# Minibinder substitutions against an archaeal FeoA-like domain

The target was the ferrous iron transporter FeoA-like domain-containing protein from unclassified Candidatus Altiarchaeales.

Target sequence: MEISLRELKVGQEGMVTKIVAGGGHGMGHGAAKRLKDMGVRIGKNVRMVASQPIGGPIVIEIDGRRTAIGRGRAAKIYVEV

Starting binder: SRFRIAFDDDDSPAEFASLIRLALREAGATRRVKRPLKGIIAKLSKSTDKDDRRKLMEEAEKLIASQ

The two are predicted to dock like this:
Amino acid sequence: MEISLRELKVGQEGMVTKIVAGGGHGMGHGAAKRLKDMGVRIGKNVRMVASQPIGGPIVIEIDGRRTAIGRGRAAKIYVEV
Amino acid sequence: SRFRIAFDDDDSPAEFASLIRLALREAGATRRVKRPLKGIIAKLSKSTDKDDRRKLMEEAEKLIASQ
């Protein structure tokens, strides 16, 4: 089942399956490269560390490192659960 | 040892502040970084330049990671 990264529950894990790079919308010139450099890549396991019920930023863990991600970017990342 | 912040260029000042606050909470807040981060949040609310905002967020990331 593929869901948006924002929909992972705290403690839940998923594998990154899709990263939507909008043409200039919400994924600026360095944004996609910055995500890849942080380890957010297709095939990677991700765990939700912190999330809020009504939106806002999240914290995830990939390869033992924590990353805070804004709502706009989190909405463009999809995971298989 | 490493804490990263992946922010959007289109985020509002309130969203930048929320990113910093959540990252600080999850990293564990100390007195040493709280005041400088408050200053960064205030500067973000007044900034009109994308390069300035990016530098401020990178500074915030470094402060949080330094704890």

Every structure and every verdict on binding here came from prediction, not measurement.

## D9P

The binder's Asp9 sat in a loop, with no stable hold on the target. Proline there was predicted to be deleterious. It made no lasting contact either, so the cost may have come from restricting the loop's backbone.

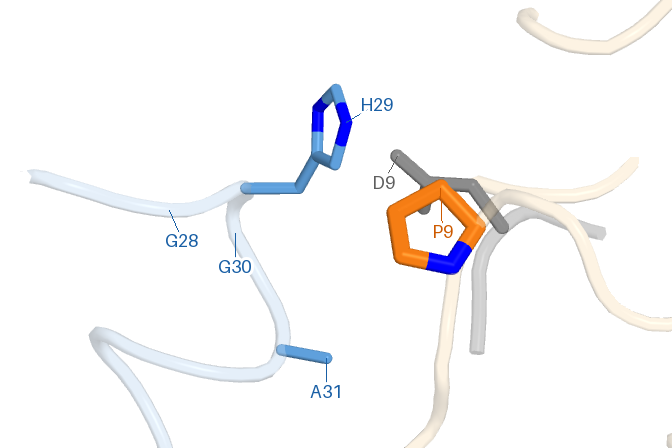
D9P near target His29 and Ala31, with the old side chain gray, the new one orange and target residues blue. Each close-up shows one of several predicted models, with close polar atoms joined by dashes; only those that persist from model to model count as bonds in the text.

## F3Q+R4W+R25N

On the binder's strand, Phe3 lay against target Val59 and Arg66, while Arg4 touched Met38 and Thr67 and paired its backbone with Arg66 and Ala68. Arg25, in the first helix, grazed target Gln52. The mutant was a far poorer predicted binder and could not be placed reliably. Disturbed strand pairing was plausible, though no single substitution could be blamed.

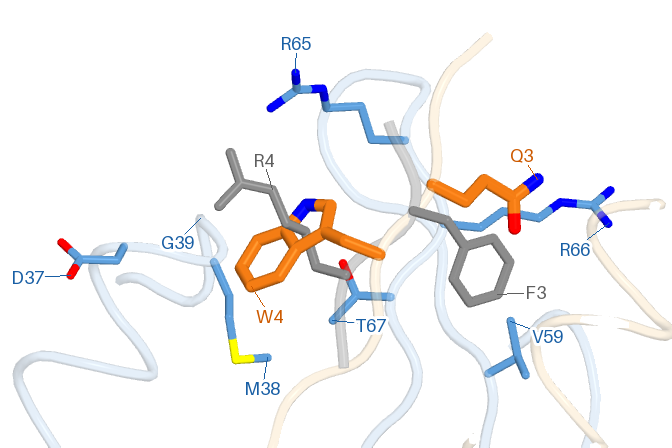
R4W and F3Q with target Met38, Val59, Arg66 and Thr67.

## F3Y+I5W+A6K

Alongside Phe3, Ile5 made a backbone hydrogen bond to target Arg34, and Ala6 touched Met38 and Ile69 while pairing with Ala68 and Gly70. Replacing all three was predicted to be very harmful. No trustworthy pose emerged; added bulk, or a lysine near the target's arginines, may have been responsible.

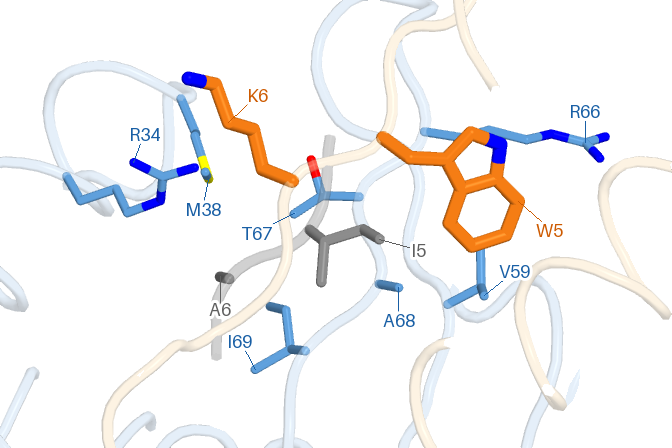
A6K and I5W, laid onto the earlier pose, with target Arg34, Met38 and Ala68.

## E26V

Glu26, in the first helix, touched target Ala50 and Val59 and formed a salt bridge with Arg66. Valine was predicted to be beneficial, and this mutant became the parent sequence. Val26 nestled against Val59 and Arg66, and binder Ile5 reached Ala68. A compact hydrophobic group apparently suited this patch better than the charge pair.

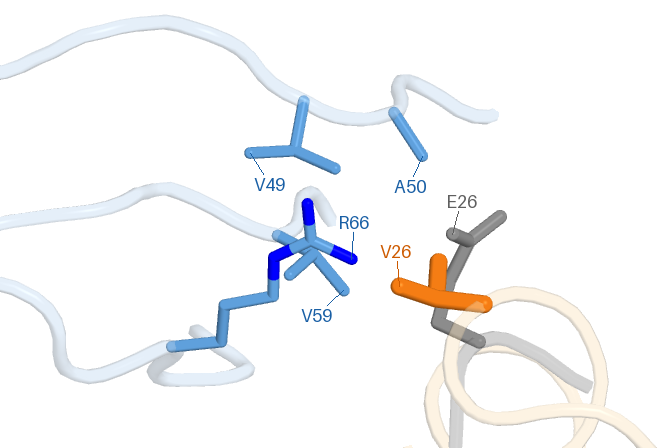
E26V with target Ala50, Val59 and Arg66.

## A6E

In the new parent sequence, Ala6 touched target Met38 and paired with Ala68. Glutamate was predicted to be neutral and was not kept. It formed salt bridges with target Arg34 and Arg73 and touched Leu35, but the cost of partly burying a charge may have offset these gains.

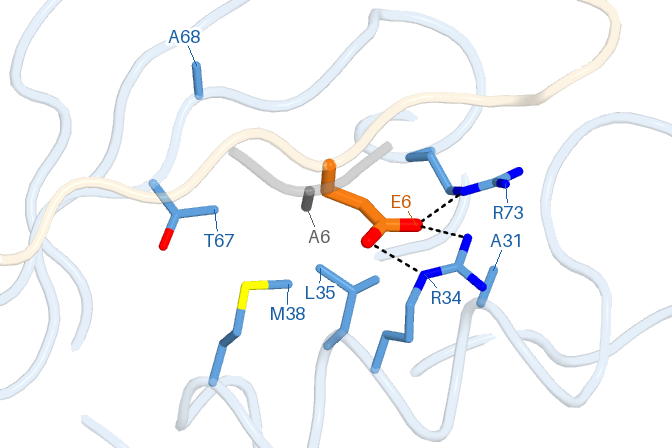
A6E with target Arg34, Leu35, Met38 and Arg73.

## S18A

Ser18, in the first helix, rested against target Pro57. The alanine mutant scored level with the parent sequence, which stayed in place. Ala18 kept the contact, suggesting that the hydroxyl contributed little.

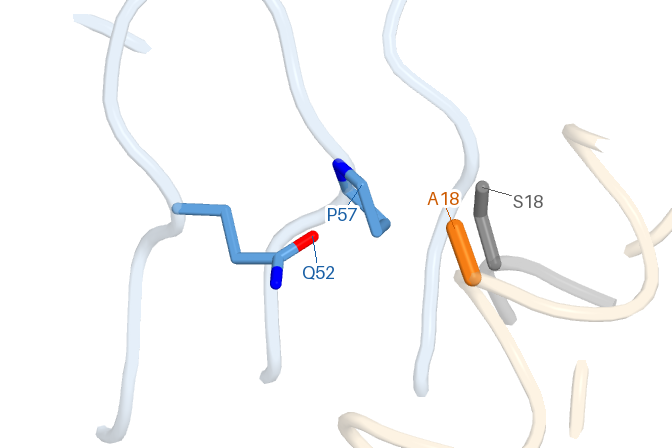
S18A with target Gln52 and Pro57.

## V26R

Val26 lay against target Val59 and Arg66. Arginine was expected to reduce affinity. It gave up that packing and put a positive charge beside Arg66, while binder Leu22 lost target Ile58. Both repulsion and poorer hydrophobic fit probably counted.

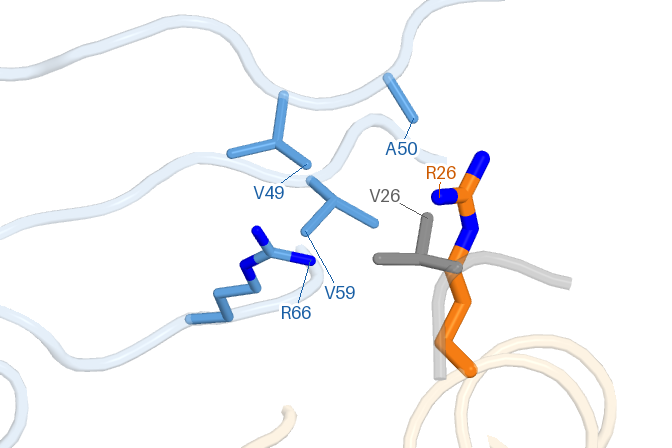
V26R with target Val59 and Arg66.

## F3L+R4H+S18H

Phe3 covered target Val59 and Arg66, Arg4 touched Met38 and paired with the target strand, and Ser18 met Pro57. This mutant scored below the parent sequence. Both histidines preserved the old contacts, but Leu3 no longer reached Val59. Losing the aromatic ring was one possible cause, untested on its own.

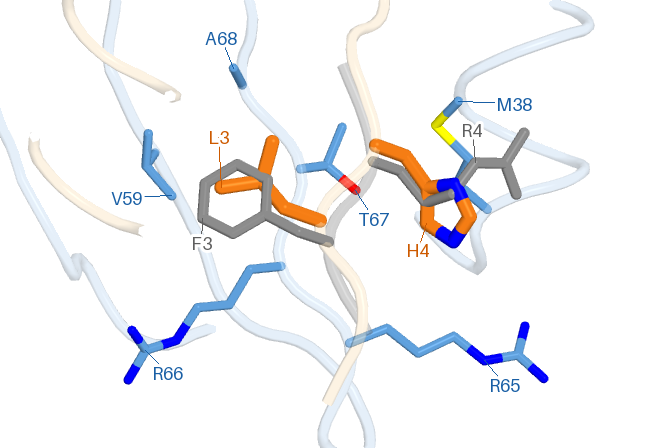
R4H and F3L with target Met38, Val59 and Arg66.

## L22Y

From the first helix, Leu22 contacted target Gln52, Pro57, Ile58 and Val59. Tyrosine was predicted to be harmless but was not adopted. It kept all four partners, added Ala50 and hydrogen-bonded to the Ser51 backbone. Losses elsewhere, including the salt bridge from binder Asp8 to target Arg73, may have cancelled the benefit.

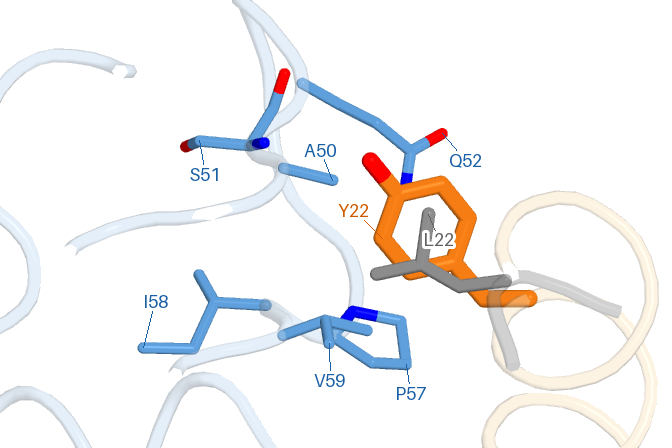
L22Y with target Ala50, Ser51, Pro57 and Val59.

## D9E+L22S+E61Q

Asp9 had no steady partner, Leu22 covered the target patch around Pro57 and Val59, and Glu61, in the third helix, only brushed Met38. Together the substitutions were predicted to be harmful. Glu9 gained a salt bridge to target Arg34 and Gln61 made no lasting contact, while Ser22 retained only Pro57. That lost packing was the likeliest cause, though it was not isolated.

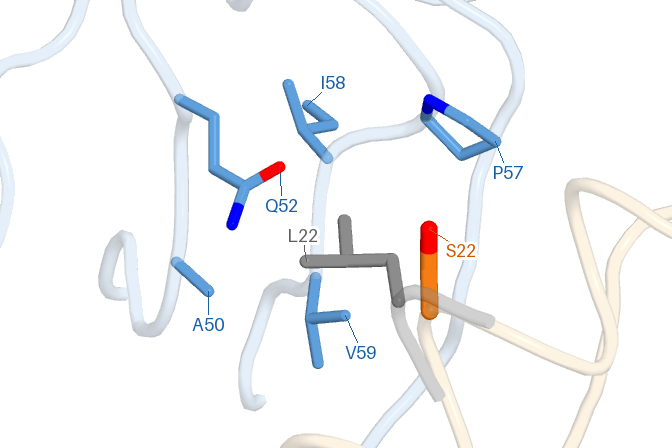
L22S with target Pro57, Ile58 and Val59.

## A6L

Ala6 offered only a methyl group to target Met38, besides its backbone pairing. Leucine left predicted affinity about unchanged, and the parent sequence stood. Leu6 also reached target Arg34, Leu35, Ile69 and Arg73, so the site evidently had room, but filling it earned nothing.

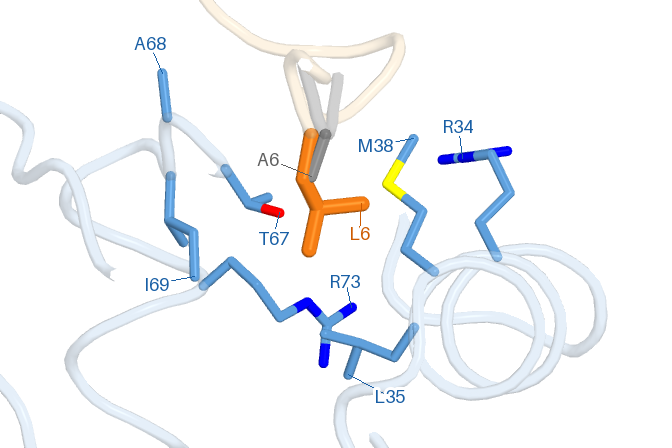
A6L with target Leu35, Met38, Ile69 and Arg73.

## A6E+E15D+S18A

Ala6 touched target Met38 and Ser18 touched Pro57, whereas Glu15, in the first helix, had no stable contact in this parent sequence. The combination was a better predicted binder and became the new parent sequence.

The pose shifted. Glu6 formed a salt bridge with target Arg73, hydrogen-bonded to the Val40 backbone and paired with Ala68 and Gly70. Asp15 lay against Arg71, Ala18 stayed on Pro57, and binder Asp8 gained a salt bridge to Lys76. The acids seemed well matched to this basic target helix. Since A6E and S18A had each been neutral alone, the gain could have come from E15D or from the substitutions acting together.

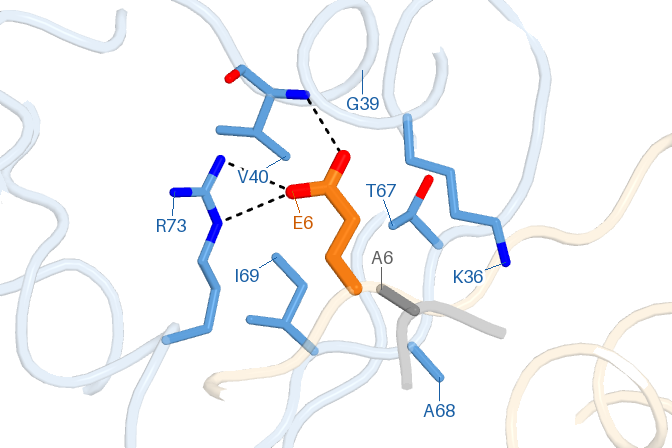
A6E with target Val40, Thr67 and Arg73.

## L19E

Leu19, in the first helix, sat against target Pro57, Ala68, Ile69 and Gly70. Glutamate was predicted to be deleterious. It hydrogen-bonded to the Gly70 backbone but lost Ile69, and one bond probably could not repay placing a carboxylate in so nonpolar a site.

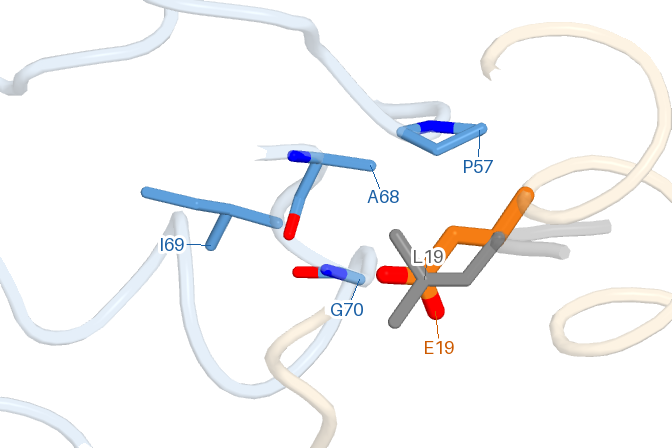
L19E with target Pro57, Ala68, Ile69 and Gly70.

## D11L+A18Y+K50L

The loop residue Asp11 hydrogen-bonded to the backbone of target Gly72, Ala18 touched Pro57, and Lys50, in the third helix, had no steady partner. The mutant scored far below the parent sequence. It bound in a different modelled pose, with Leu11 on target Ala68 and Ile69, Tyr18 on Gln52 and Pro57, and Leu50 still unengaged. The lost hydrogen bond or the bulk at position 18 may have displaced it.

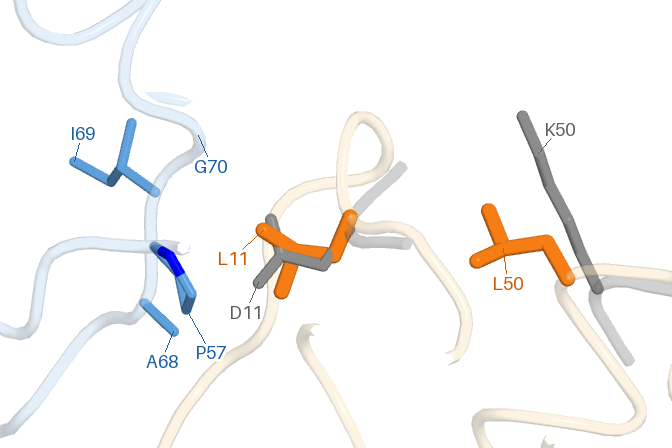
D11L and K50L, with the old binder laid onto the new pose, and target Pro57, Ala68 and Ile69.

## A23F

Ala23, in the first helix, lightly touched target Val59 and Ala68. Phenylalanine was expected to reduce affinity sharply. The ring found no stable target contact, binder Glu6 lost its bond to Val40, and Asp8 lost Lys76. There was probably too little room for it without disturbing the binder's seating.

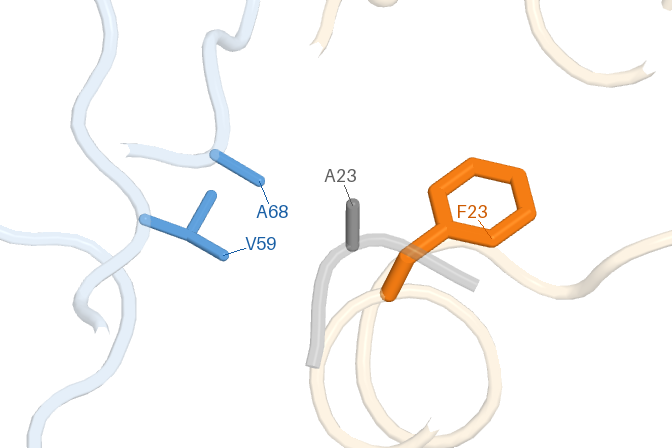
A23F with target Val59 and Ala68.

## R54D

Arg54, in the third helix, made no persistent target contact. Aspartate was predicted to be strongly deleterious. It made none either, and although binder Glu6 traded target Val40 and Thr67 for Arg34 and Met38, the contacts did not explain so large a drop. Arg54 may have supported the binder's own fold.

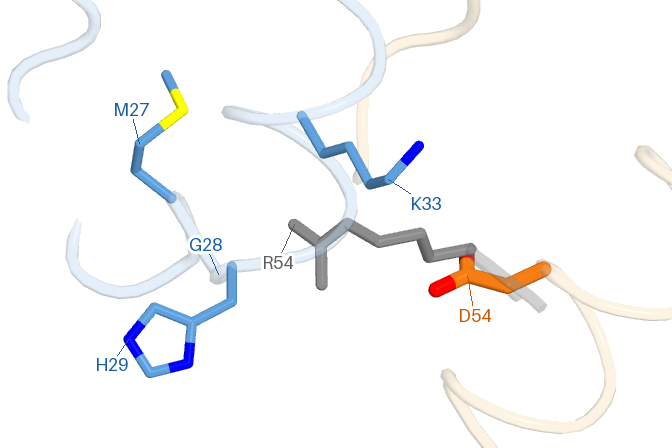
R54D near target Met27, His29 and Lys33.

## D10Y

The loop residue Asp10 just skimmed target Gly23. Tyrosine was predicted to be neutral and was not retained. Its ring met target His25, but a contact with this glycine-rich, probably flexible stretch seemed worth little.

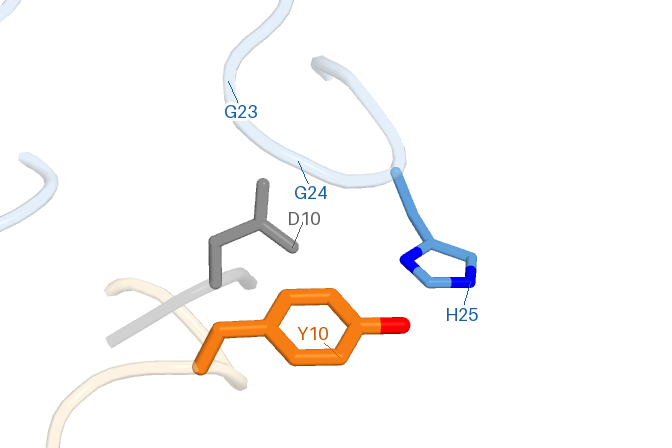
D10Y with target Gly23, Gly24 and His25.

## E58Q

Glu58, in the third helix, had formed a salt bridge with target Arg34 at the start but had no steady partner by now. Glutamine scored about the same, leaving the parent sequence unchanged. It also stayed unengaged, suggesting that the charge was dispensable in this pose.

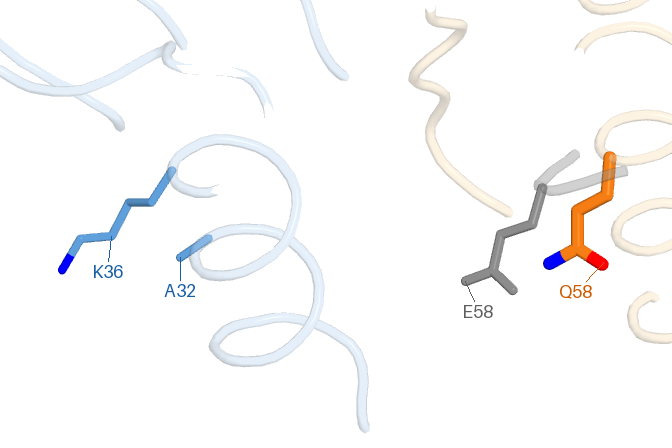
E58Q near target Ala32 and Lys36.

## The final design

The best design carried A6E+E15D+S18A+E26V. It was a far better predicted binder than the starting sequence, with a confidently modelled interface.

Final binder: SRFRIEFDDDDSPADFAALIRLALRVAGATRRVKRPLKGIIAKLSKSTDKDDRRKLMEEAEKLIASQ

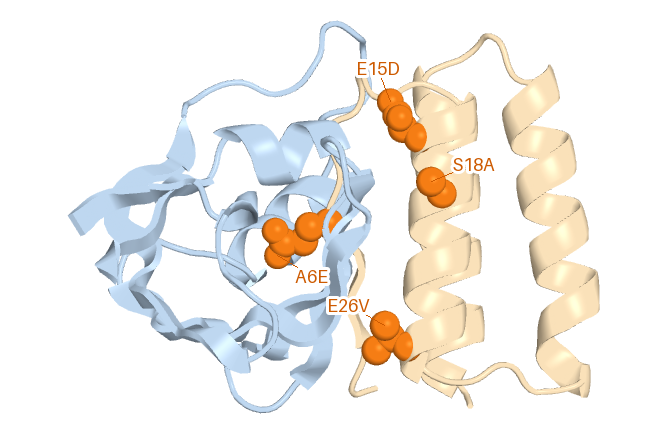
The final complex, with the target pale blue, the binder pale orange and side chains that differ from the start as orange spheres.

## What this target wants

The predictions favored a binder strand whose backbone paired, through positions 4 and 6, with target Arg66, Ala68 and Gly70, with phenylalanine at position 3 beside it. They also favored a nonpolar helix face over target Pro57, Ile58, Val59 and Ala68: a small residue at 18, leucine at 19, leucine or tyrosine at 22, alanine at 23 and valine at 26. In the best model, acids at binder positions 6, 8, 11 and 15 met the target helix from Arg71 to Lys76, though Glu6 alone brought no gain.

The predictions disfavored charge at binder positions 19 and 26, a large ring at 23, proline at 9 and aspartate in place of Arg54. Combinations that remodelled the strand, shrank Leu22 or replaced Asp11 also fared poorly, with the blame less certain. Extra contacts at positions 6, 10 and 22 did not by themselves raise predicted affinity.